Designing an antibody Fv against a helix-turn-helix regulator from Arcobacteraceae

The antibody covers one face of a helix and a neighbouring pair of short strands on its target, a helix-turn-helix transcriptional regulator from Arcobacteraceae. This surface mixes exposed hydrophobic side chains with basic ones. All structures and effects described here are computed from a predicted interface, and none is measured.

Target sequence: MSNINNTQKLLRANQVAKYLGIGLSTVWLYAKQGKITPIKLSHRVTAFYLDEINKKFGIDEVEKSLNGGAL

Starting antibody: VH: EVQLVQSGGGLVKPGGSLRLSCAASGITISDNSMSWVRQAPGKGLEWVSVIHKDGDIDYADSVKGRFTISRDNSKNTLYLQMNSLRAEDTAVYYCARAEDIGGVITELDYWGQGTLVTVSS VL: DIQMTQSPSSLSASVGDRVTITCRASQSSDYPLNWYQQKPGKAPKLLIYAASQLQSGVPSRFSGSGSETEFTLTISSLHPDDFATYYCQQGYEDGEITFGQGTKVEIK

The two are predicted to dock like this:
């Protein structure tokens, strides 16, 4: 069951901010500090892996998805 | 210790050309995003160009088509080739290392000493 | 084009005064705001990155705050060494980097 997240989802910086409940400047600070990994997809397009964020912040994706999905 | 040592400035007539150099130590130019910023006498800072560590390049509209940013990895040196120079290009030119977070250019944390370029008839 | 407007453009203050400089962007940006100090005849020096983070070696009397389109740089107690011009700066998605026009601080 540990492999249910083989499909990687990408979040933009503002989506990461909403997901973690933090400010946008804090997202970029975390990226600078190596706490989350920015991925350059193309010129001027940068994103973050949801799976990495969940792992590094100890977030159960199933619980968060169920809670967020009710919206 | 990061150092950026600039050279290549001077006096040039309108329509002329000049190449600025920025030699780095303590960092590898090709592993870093690097920028040129200029300051006209008595005026504020104006961004000129950036070369991203992956080789992507961006220019300010005011210099597009006239200026070319480049680097020479064997010399660990950043360049700005300036062609078709105009009086409004007169400025102190700074090279700087740009923090690059996944392709996004943020702060400029190391700066060269500046090189004066004067464009005068 | 995105414009960064600083207020005031210049000021005079006494040693020990609290000084506040404001930077307003013409539109919101997804990218961090930075502050630089430049003394006459010298290259700019990074003071604050990511709106509020002090660069290494910067005295704690400097602080930054703000978000979206309005940011402030505060010097809690002005020191003679703080005579300089201060610039705000943001990057944007199109690769453009924009500076404010500068704020000159003179010590009386």
């Amino acid at each position: 069951m540990s492999n249910i997240n083989n499909t990687q989802k990408l979040l933009r910086a503002n989506q990461v901010a909403k997901y973690l409940g933090i400010g946008l400047s804090t997202v970029w600070l975390y990226a600078k500090q190596g706490k989350i990994t920015p991925i350059k997809l193309s010129h001027r397009v940068t994103a973050f892996y949801l799976d990495e964020i969940n792992k590094k912040f100890g977030i159960d994706e199933v619980e968060k998805s169920l809670n967020g999905g009710a919206l | 210790e990061v150092q950026l040592v600039q050279s290549g400035g001077g006096l040039v007539k309108p329509g002329g050309s000049l190449r600025l150099s920025c030699a780095a130590s303590g960092i590898t130019i090709s592993d870093n995003s690097m920028s040129w910023v200029r300051q006209a006498p008595g005026k504020g800072l104006e961004w000129v160009s950036v070369i991203h560590k992956d080789g992507d390049i961006d220019y300010a509209d005011s210099v597009k088509g006239r200026f070319t940013i480049s680097r020479d990895n064997s010399k660990n040196t950043l360049y700005l080739q300036m062609n078709s120079l105009r009086a409004e290009d007169t400025a102190v030119y700074y090279c700087a290392r740009a923090e690059d977070i996944g392709g996004v250019i943020t702060e400029l944390d190391y700066w060269g000493q500046g090189t004066l370029v004067t464009v005068s008839s | 084009d995105i414009q960064m407007t600083q207020s005031p453009s210049s000021l005079s203050a006494s040693v020990g005064d609290r000084v506040t400089i404001t930077c307003r962007a013409s539109q919101s940006s997804d990218y961090p705001l930075n502050w630089y100090q430049q003394k006459p005849g010298k290259a700019p020096k990074l003071l604050i990155y990511a709106a509020s983070q002090l660069q290494s070696g910067v005295p704690s009397r400097f602080s930054g705050s703000g978000s979206e389109t309005e940011f402030t740089l505060t010097i809690s107690s002005l020191h003679p060494d703080d005579f300089a011009t201060y610039y705000c700066q943001q990057g944007y998605e199109d690769g453009e980097i924009t500076f404010g026009q500068g704020t000159k601080v003179e010590i009386k």

Residues are numbered sequentially along each chain, not by an antibody numbering scheme. The target's helix presents Leu24, Ser25, Trp28, Leu29, Ala31 and Lys32. Its strands carry Ile39, Lys40, Val45 and Thr46, while Arg12, Pro38, His43 and Arg44 lie in loops.

At the start, heavy-chain CDR-H3 and light-chain CDR-L1 surround the target's Trp28. Heavy-chain Asp54, Asp56 and Asp58 in CDR-H2 face Lys40, His43 and Arg44, and light-chain CDR-L3 reaches Arg12 and Arg44. Each design is compared with the baseline, the best sequence up to that point.

Design 1. Leucine in place of heavy-chain Ile101, proline in place of heavy-chain Gly102, alanine in place of light-chain Ser29 and serine in place of light-chain Tyr49 are together predicted to weaken binding. In CDR-H3, Leu101 keeps isoleucine's contacts with the target's Trp28, Ala31, Lys32 and Pro38. Pro102 retains the backbone hydrogen bond to Thr46 and also presses against Pro38, Ile39 and Lys40. Ala29 only grazes Leu24, as serine does, and Ser49 trades aromatic contact with Lys32 for a hydrogen bond. A stiffer loop or the missing ring could be the cost, but the changes cannot be separated.

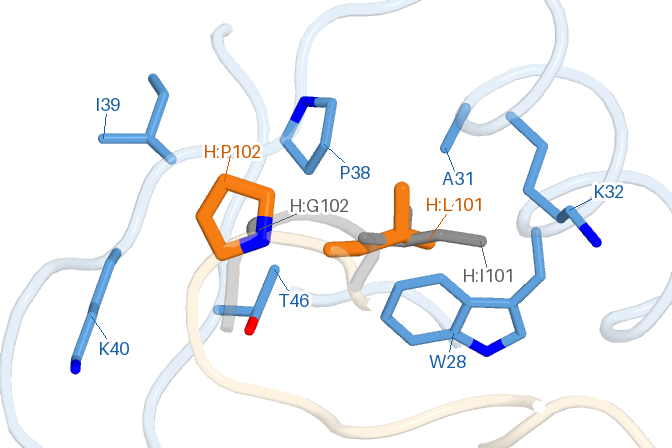
Heavy-chain Ile101 to leucine and Gly102 to proline, with old side chains in gray, new ones in orange, and target residues including Trp28, Pro38, Lys40 and Thr46 in blue. Here and below, any dashes link polar atoms that lie close in one sampled model; a bond that most other predictions lack is treated as absent in the text.

Design 2. With tryptophan in place of light-chain Pro32, predicted affinity stays about the same. Proline in CDR-L1 rests against the target's Trp28, and the larger indole extends to Leu29 and Lys32 as well. Heavy-chain Glu99 also gains a salt bridge with Lys32. The wider contact brings no clear return, so proline stays.

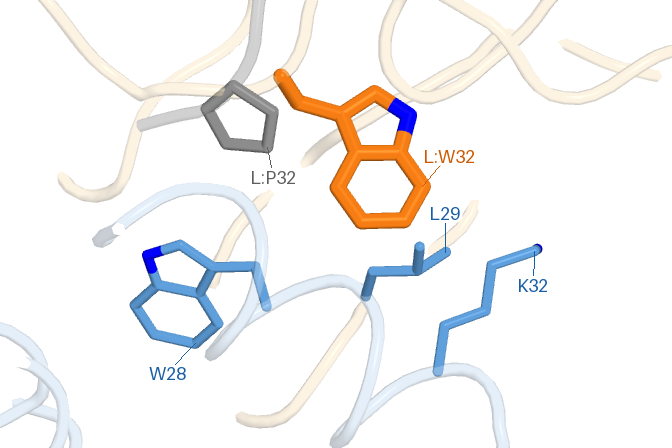
Light-chain Pro32 to tryptophan, beside the target's Trp28, Leu29 and Lys32.

Design 3. Tyrosine in place of light-chain Asp94 comes out roughly level in the prediction. The backbone of this CDR-L3 aspartate hydrogen-bonds to the target's Arg44, whereas tyrosine only brushes that residue. Both the bond and the negative charge seem dispensable here, and the baseline is unchanged.

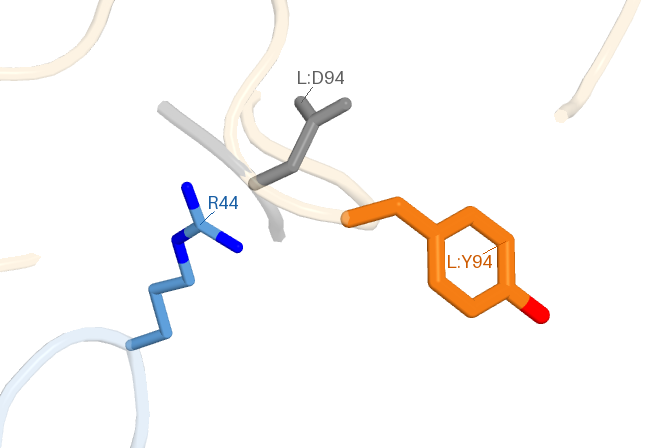
Light-chain Asp94 to tyrosine, near the target's Arg44.

Design 4. Arginine in place of heavy-chain Asp54, glutamate in place of heavy-chain Ile101, tyrosine in place of light-chain Asp30 and isoleucine in place of light-chain Tyr49 are expected to hurt badly. The antibody cannot be placed reliably, so only the old contacts are informative. Asp54 forms a salt bridge with the target's Lys40, which arginine would probably repel, and glutamate brings charge to the largely nonpolar site beside Trp28. The other changes affect residues touching Trp28 and Lys32. No single culprit can be identified.

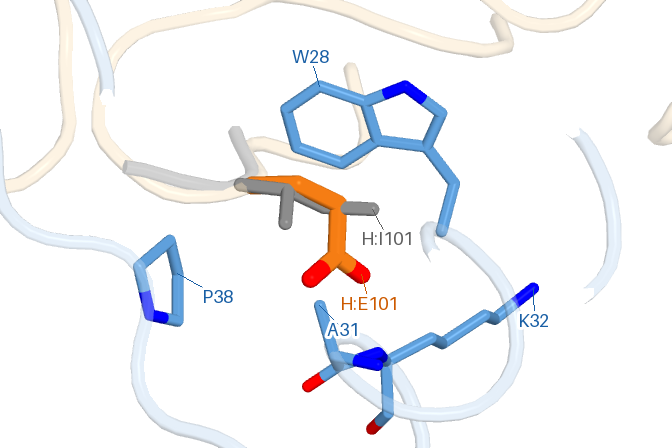
Heavy-chain Ile101 to glutamate, with the target's Trp28, Ala31, Lys32 and Pro38.

Design 5. Histidine in place of light-chain Ala50 makes little difference to predicted binding. Alanine in CDR-L2 hardly reaches the target's Ser25, while histidine lies against Trp28, Leu29 and Lys32. Heavy-chain Glu99 again pairs with Lys32, and light-chain Asp94 settles against Arg44. As in design 2, this side of the helix accepts a ring without evidently rewarding it. Alanine stays.

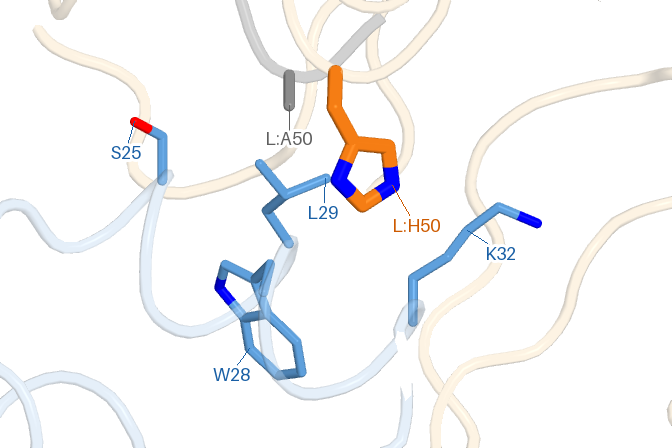
Light-chain Ala50 to histidine, with the target's Ser25, Trp28, Leu29 and Lys32.

Design 6. Predicted affinity decreases with aspartate in place of heavy-chain Gly102. Glycine uses its backbone to hydrogen-bond to the target's Thr46, and the variant gives no dependable binding geometry to compare with it. One possibility is that CDR-H3 needs glycine's small size or backbone freedom where it meets the strands.

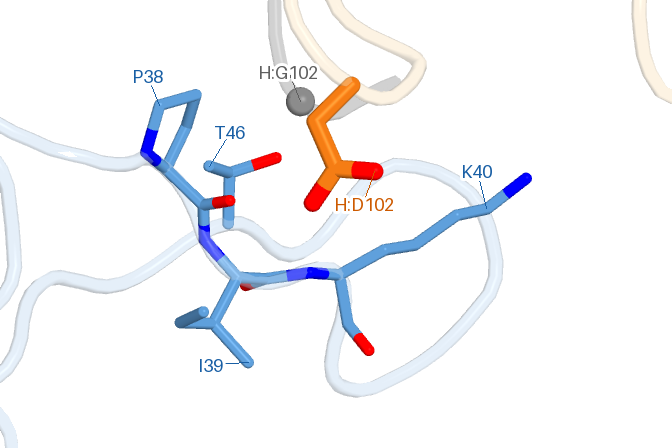
Heavy-chain Gly102 to aspartate, with the target's Pro38, Ile39, Lys40 and Thr46.

Design 7. Lysine in place of light-chain Tyr31 is predicted to strengthen binding. The contacts do not explain this. Tyrosine in CDR-L1 lies against the target's Trp28, while lysine gives up that contact and brings a positive charge close to Arg12, which would normally be unfavorable. Lys31 enters the baseline.

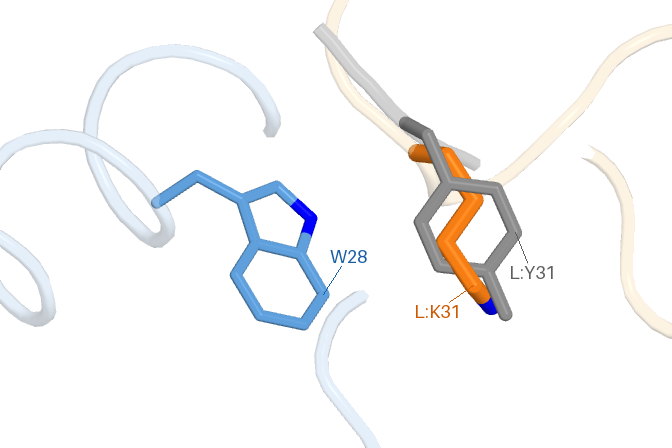
Light-chain Tyr31 to lysine, next to the target's Trp28.

Design 8. Isoleucine in place of light-chain Asp30 comes out behind in the prediction. In the current baseline, this CDR-L1 aspartate touches the target's Leu24 and makes a backbone hydrogen bond to Trp28. Isoleucine keeps only the hydrogen bond. Light-chain Lys31 moves away from Arg12, but light-chain Glu93 also loses its salt bridge to Arg12, and light-chain Asp94 its bond to Arg44. A short acidic side chain may hold these loops in better register than a branched nonpolar one.

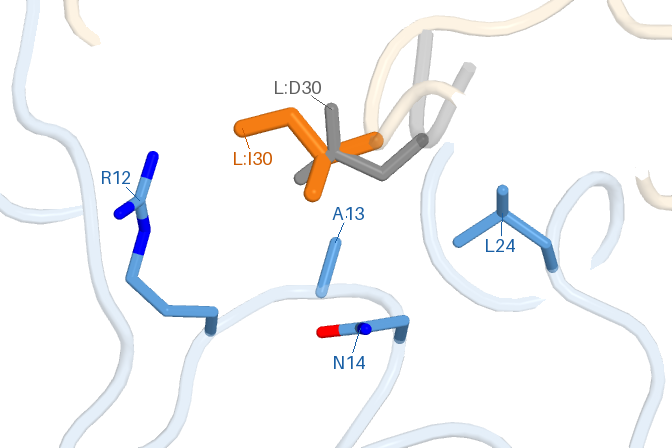
Light-chain Asp30 to isoleucine, with the target's Arg12, Ala13, Asn14 and Leu24.

Design 9. With tryptophan in place of light-chain Asp30, predicted affinity decreases sharply. The backbone bond to the target's Trp28 survives, but the side chain now contacts Arg12 instead of Leu24. Light-chain Lys31 and Glu93 part from Arg12 as before. Light-chain Asp94 exchanges its bond to Arg44 for side-by-side contact and a hydrogen bond to the backbone of Val45. Both replacements disturb the same interactions, and the bulkier one fares worse, which suggests limited room. Aspartate stays.

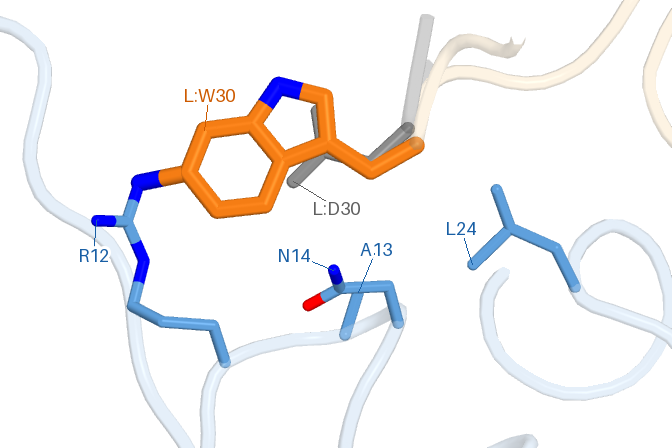
Light-chain Asp30 to tryptophan, with the target's Arg12, Ala13, Asn14 and Leu24.

Design 10. Methionine in place of light-chain Tyr49 is expected to hurt. Either side chain at this framework position lies against the target's Lys32, but the surroundings shift. Heavy-chain Ile101 loses Ala31 and heavy-chain Val104 loses Thr46. New interactions, from the heavy-chain Ile101 backbone to Thr46, light-chain Asp30 to Arg12 and light-chain Ala50 to Ser25, do not compensate. A rigid aromatic ring may support the lysine and nearby CDR-H3 better than a flexible chain does.

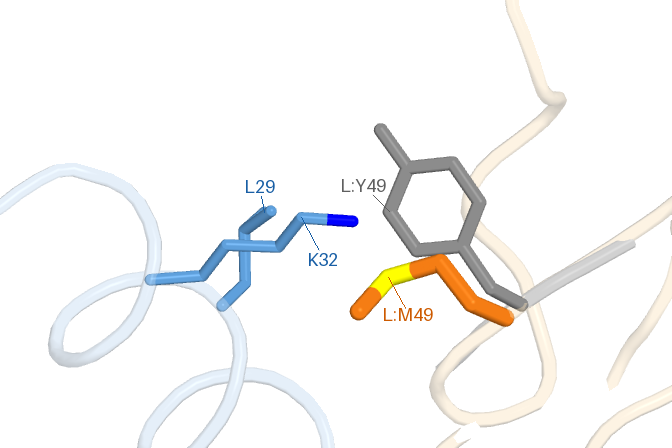
Light-chain Tyr49 to methionine, beside the target's Leu29 and Lys32.

Design 11. Leucine in place of heavy-chain Ile101 is predicted to strengthen binding greatly. Leucine keeps the contacts with the target's Trp28, Ala31 and Lys32 and drops the one with Pro38, so extra contacts are not the explanation. Its branch lies one carbon farther from the backbone, which may fit the helix more comfortably. This suggests that the loss in design 1 comes from the accompanying changes, although light-chain position 31 also differs between the two. Leu101 joins Lys31 in the baseline.

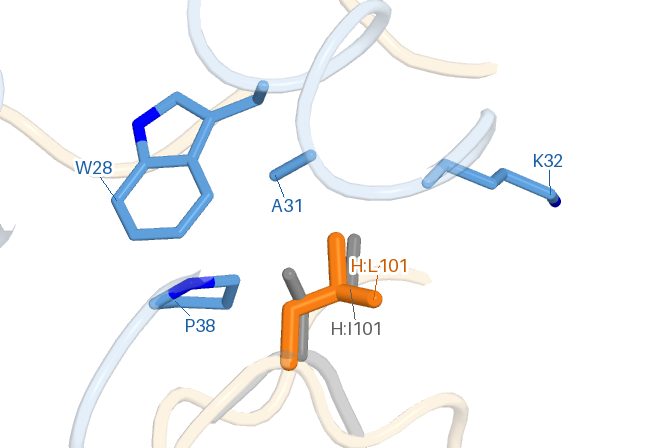
Heavy-chain Ile101 to leucine, with the target's Trp28, Ala31, Lys32 and Pro38.

Design 12. A combination of histidine in place of heavy-chain Asp56, isoleucine in place of heavy-chain Gly102, aspartate in place of heavy-chain Val104 and phenylalanine in place of light-chain Asp30 comes out far behind in the prediction. No trustworthy arrangement of the complex emerges. Histidine removes the carboxylate that engages the target's Lys40 and His43, and aspartate puts charge where valine touches Trp28 and Thr46. The other two changes add bulk at positions that already appear sensitive. Any of these could contribute.

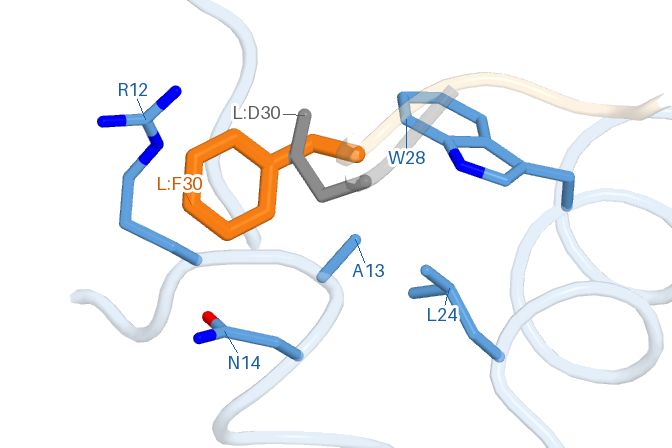
Light-chain Asp30 to phenylalanine, with the target's Arg12, Asn14, Leu24 and Trp28.

Design 13. Predicted affinity decreases with threonine in place of light-chain Ser29. Both residues sit at the edge of CDR-L1 and only skim the target's Leu24. The visible difference lies elsewhere, as light-chain Asp94 loses its backbone bond to Arg44. Design 3 tolerates that loss, so the contacts leave this result unexplained. Serine stays.

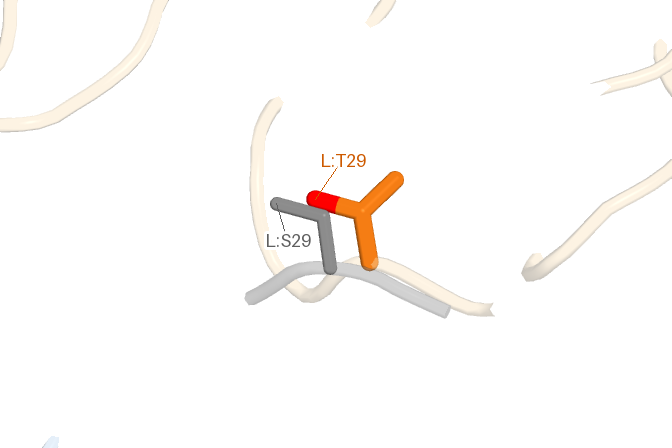
Light-chain Ser29 to threonine, with no target residue near enough to be drawn.

Design 14. Tyrosine in place of heavy-chain His52, alanine in place of heavy-chain Val104, asparagine in place of light-chain Asp94 and isoleucine in place of light-chain Glu96 are together expected to help. In CDR-H2, Tyr52 rests against the target's His43, where histidine makes only glancing contact with His43 and Lys40. Ala104 still touches Trp28 and exchanges valine's nonpolar contact with Thr46 for a backbone hydrogen bond. In CDR-L3, Asn94 lets go of Arg44, while Ile96 lies along it from a position that previously has no stable contact. Heavy-chain Leu101 regains Pro38, heavy-chain Gly102 adds a backbone-to-backbone hydrogen bond with Lys40, and light-chain Lys31 now meets Trp28. CDR-H3 may be seating more closely on the strands, but no one change can take the credit. All four enter the baseline.

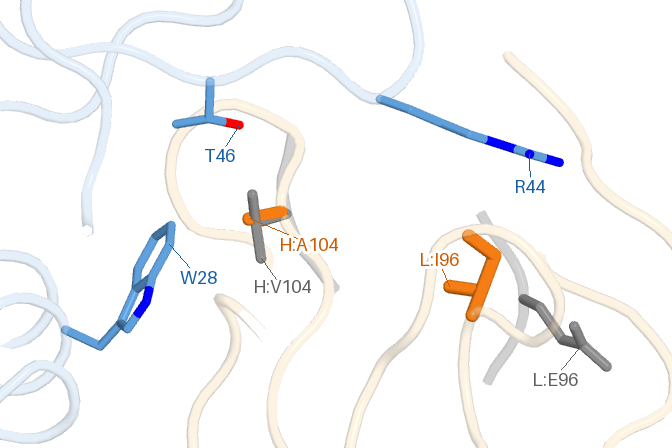
Heavy-chain Val104 to alanine and light-chain Glu96 to isoleucine, with the target's Trp28, Arg44 and Thr46.

Design 15. Tryptophan in place of heavy-chain Asp54, tyrosine in place of heavy-chain Glu107, leucine in place of light-chain Lys31 and tryptophan in place of light-chain Ile96 are predicted to weaken binding severely. Trp54 and Tyr107 still touch the target's Lys40 and Lys32, respectively, but cannot form the salt bridges of the acids they replace. Leu31 keeps contact with Trp28, while Trp96 loses Arg44. The backbone bonds from heavy-chain Gly102 to Lys40 and light-chain Glu93 to Arg44 also disappear. Glu93 pairs with Arg12 instead, heavy-chain Thr106 reaches Trp28 and light-chain Ala50 reaches Ser25. Lost charge pairing with the lysines is a plausible cause, though it is not isolated.

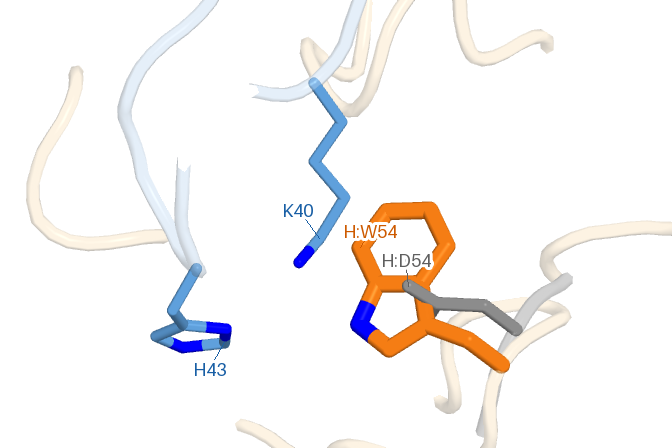
Heavy-chain Asp54 to tryptophan, with the target's Lys40 and His43.

Design 16. With leucine in place of heavy-chain Asp56, leucine in place of heavy-chain Gly102, valine in place of heavy-chain Ala104 and glutamate in place of light-chain Asp30, predicted affinity decreases steeply. The antibody's position is too uncertain to assign new contacts. Leu56 cannot reproduce aspartate's polar interactions with the target's Lys40 and His43. The other changes enlarge residues whose backbones bond to Lys40, Thr46 or Trp28. Valine at 104 is compatible with earlier baselines, so it seems a less likely cause by itself.

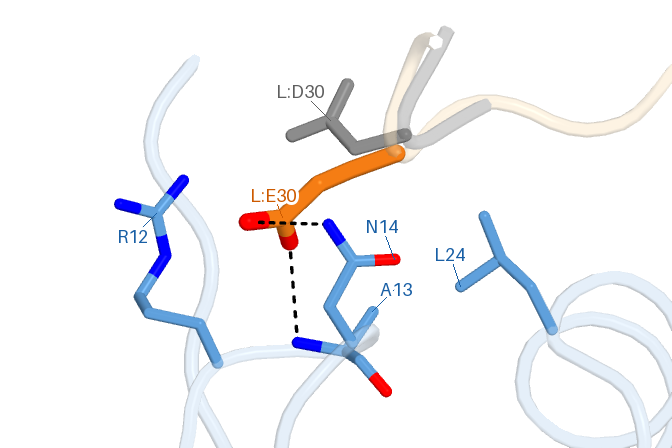
Light-chain Asp30 to glutamate, with the target's Arg12, Ala13, Asn14 and Leu24.

Design 17. Aspartate in place of heavy-chain Gly102, now on the updated baseline, is expected to hurt. This time the contacts can be read. Aspartate keeps both backbone bonds, touches the target's Pro38, Ile39 and Lys40, and adds a hydrogen bond to the Lys40 backbone. Heavy-chain Ala104 gains contact with Thr46. Meanwhile light-chain Glu93 and Ile96 lose Arg44, and light-chain Asn94 bonds to it instead. Making room for a side chain may shift the rest of the interface, consistent with the unfavorable predictions for every design that replaces this glycine.

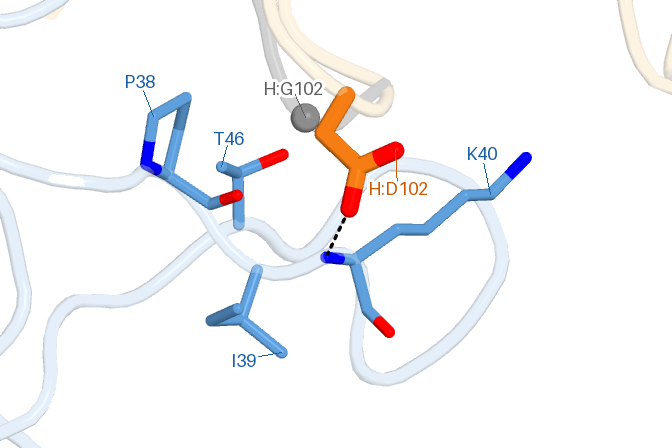
Heavy-chain Gly102 to aspartate, beside the target's Pro38, Ile39, Lys40 and Thr46.

Design 18. Serine in place of light-chain Ala50 leaves predicted binding essentially unchanged. Alanine just reaches the target's Ser25, and serine is similarly marginal against Ser25, Trp28 and Leu29. Heavy-chain Asp54 loses some close contact with Lys40 but keeps its salt bridge. Taken with design 5, this suggests a permissive position. Alanine stays.

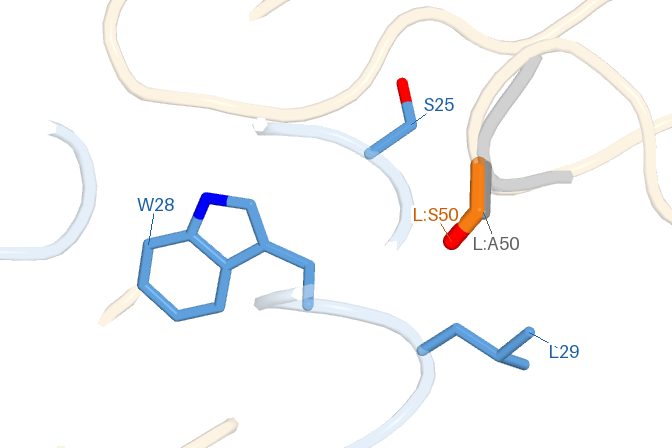
Light-chain Ala50 to serine, with the target's Ser25, Trp28 and Leu29.

The best sequence overall is design 14, which comes out far ahead of the starting antibody in the prediction and has a confidently modelled interface. It carries heavy-chain Tyr52, Leu101 and Ala104, with light-chain Lys31, Asn94 and Ile96.

Final antibody: VH: EVQLVQSGGGLVKPGGSLRLSCAASGITISDNSMSWVRQAPGKGLEWVSVIYKDGDIDYADSVKGRFTISRDNSKNTLYLQMNSLRAEDTAVYYCARAEDLGGAITELDYWGQGTLVTVSS VL: DIQMTQSPSSLSASVGDRVTITCRASQSSDKPLNWYQQKPGKAPKLLIYAASQLQSGVPSRFSGSGSETEFTLTISSLHPDDFATYYCQQGYENGIITFGQGTKVEIK

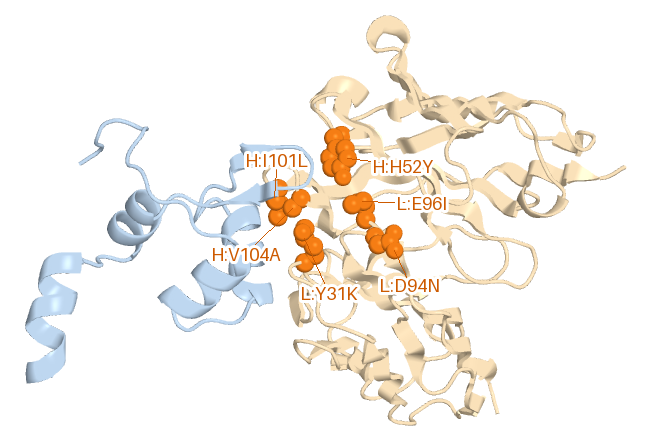
The whole final complex, with the target in pale blue, the antibody in pale orange and side chains that differ from the start as orange spheres.

For this target, the predictions favor a well-fitted nonpolar contact around Trp28, with acidic residues facing the nearby basic side chains. Leucine at heavy-chain 101, against the target's Trp28, Ala31, Lys32 and Pro38, gives the largest predicted gain from a single change. Glycine at heavy-chain 102 lets the backbone meet Lys40 and Thr46. In the light chain, the predictions favor serine at 29, aspartate at 30, lysine over tyrosine at 31, and tyrosine at 49 against the target's Lys32. Heavy-chain Tyr52 and Ala104 and light-chain Asn94 and Ile96 are supported only as a group.

In the final model, heavy-chain Asp54 and Asp56 pair with the target's Lys40, heavy-chain Asp58 with Arg44, and heavy-chain Glu99 and Glu107 with Lys32. Keeping these acids looks prudent, although none is tested alone. Light-chain positions 32, 50 and 94 tolerate the single changes tried, without clear benefit. The predictions argue against a side chain at heavy-chain 102, hydrophobic bulk at light-chain 30, loss of the ring at light-chain 49, and combinations that strip acids from around the target's lysines.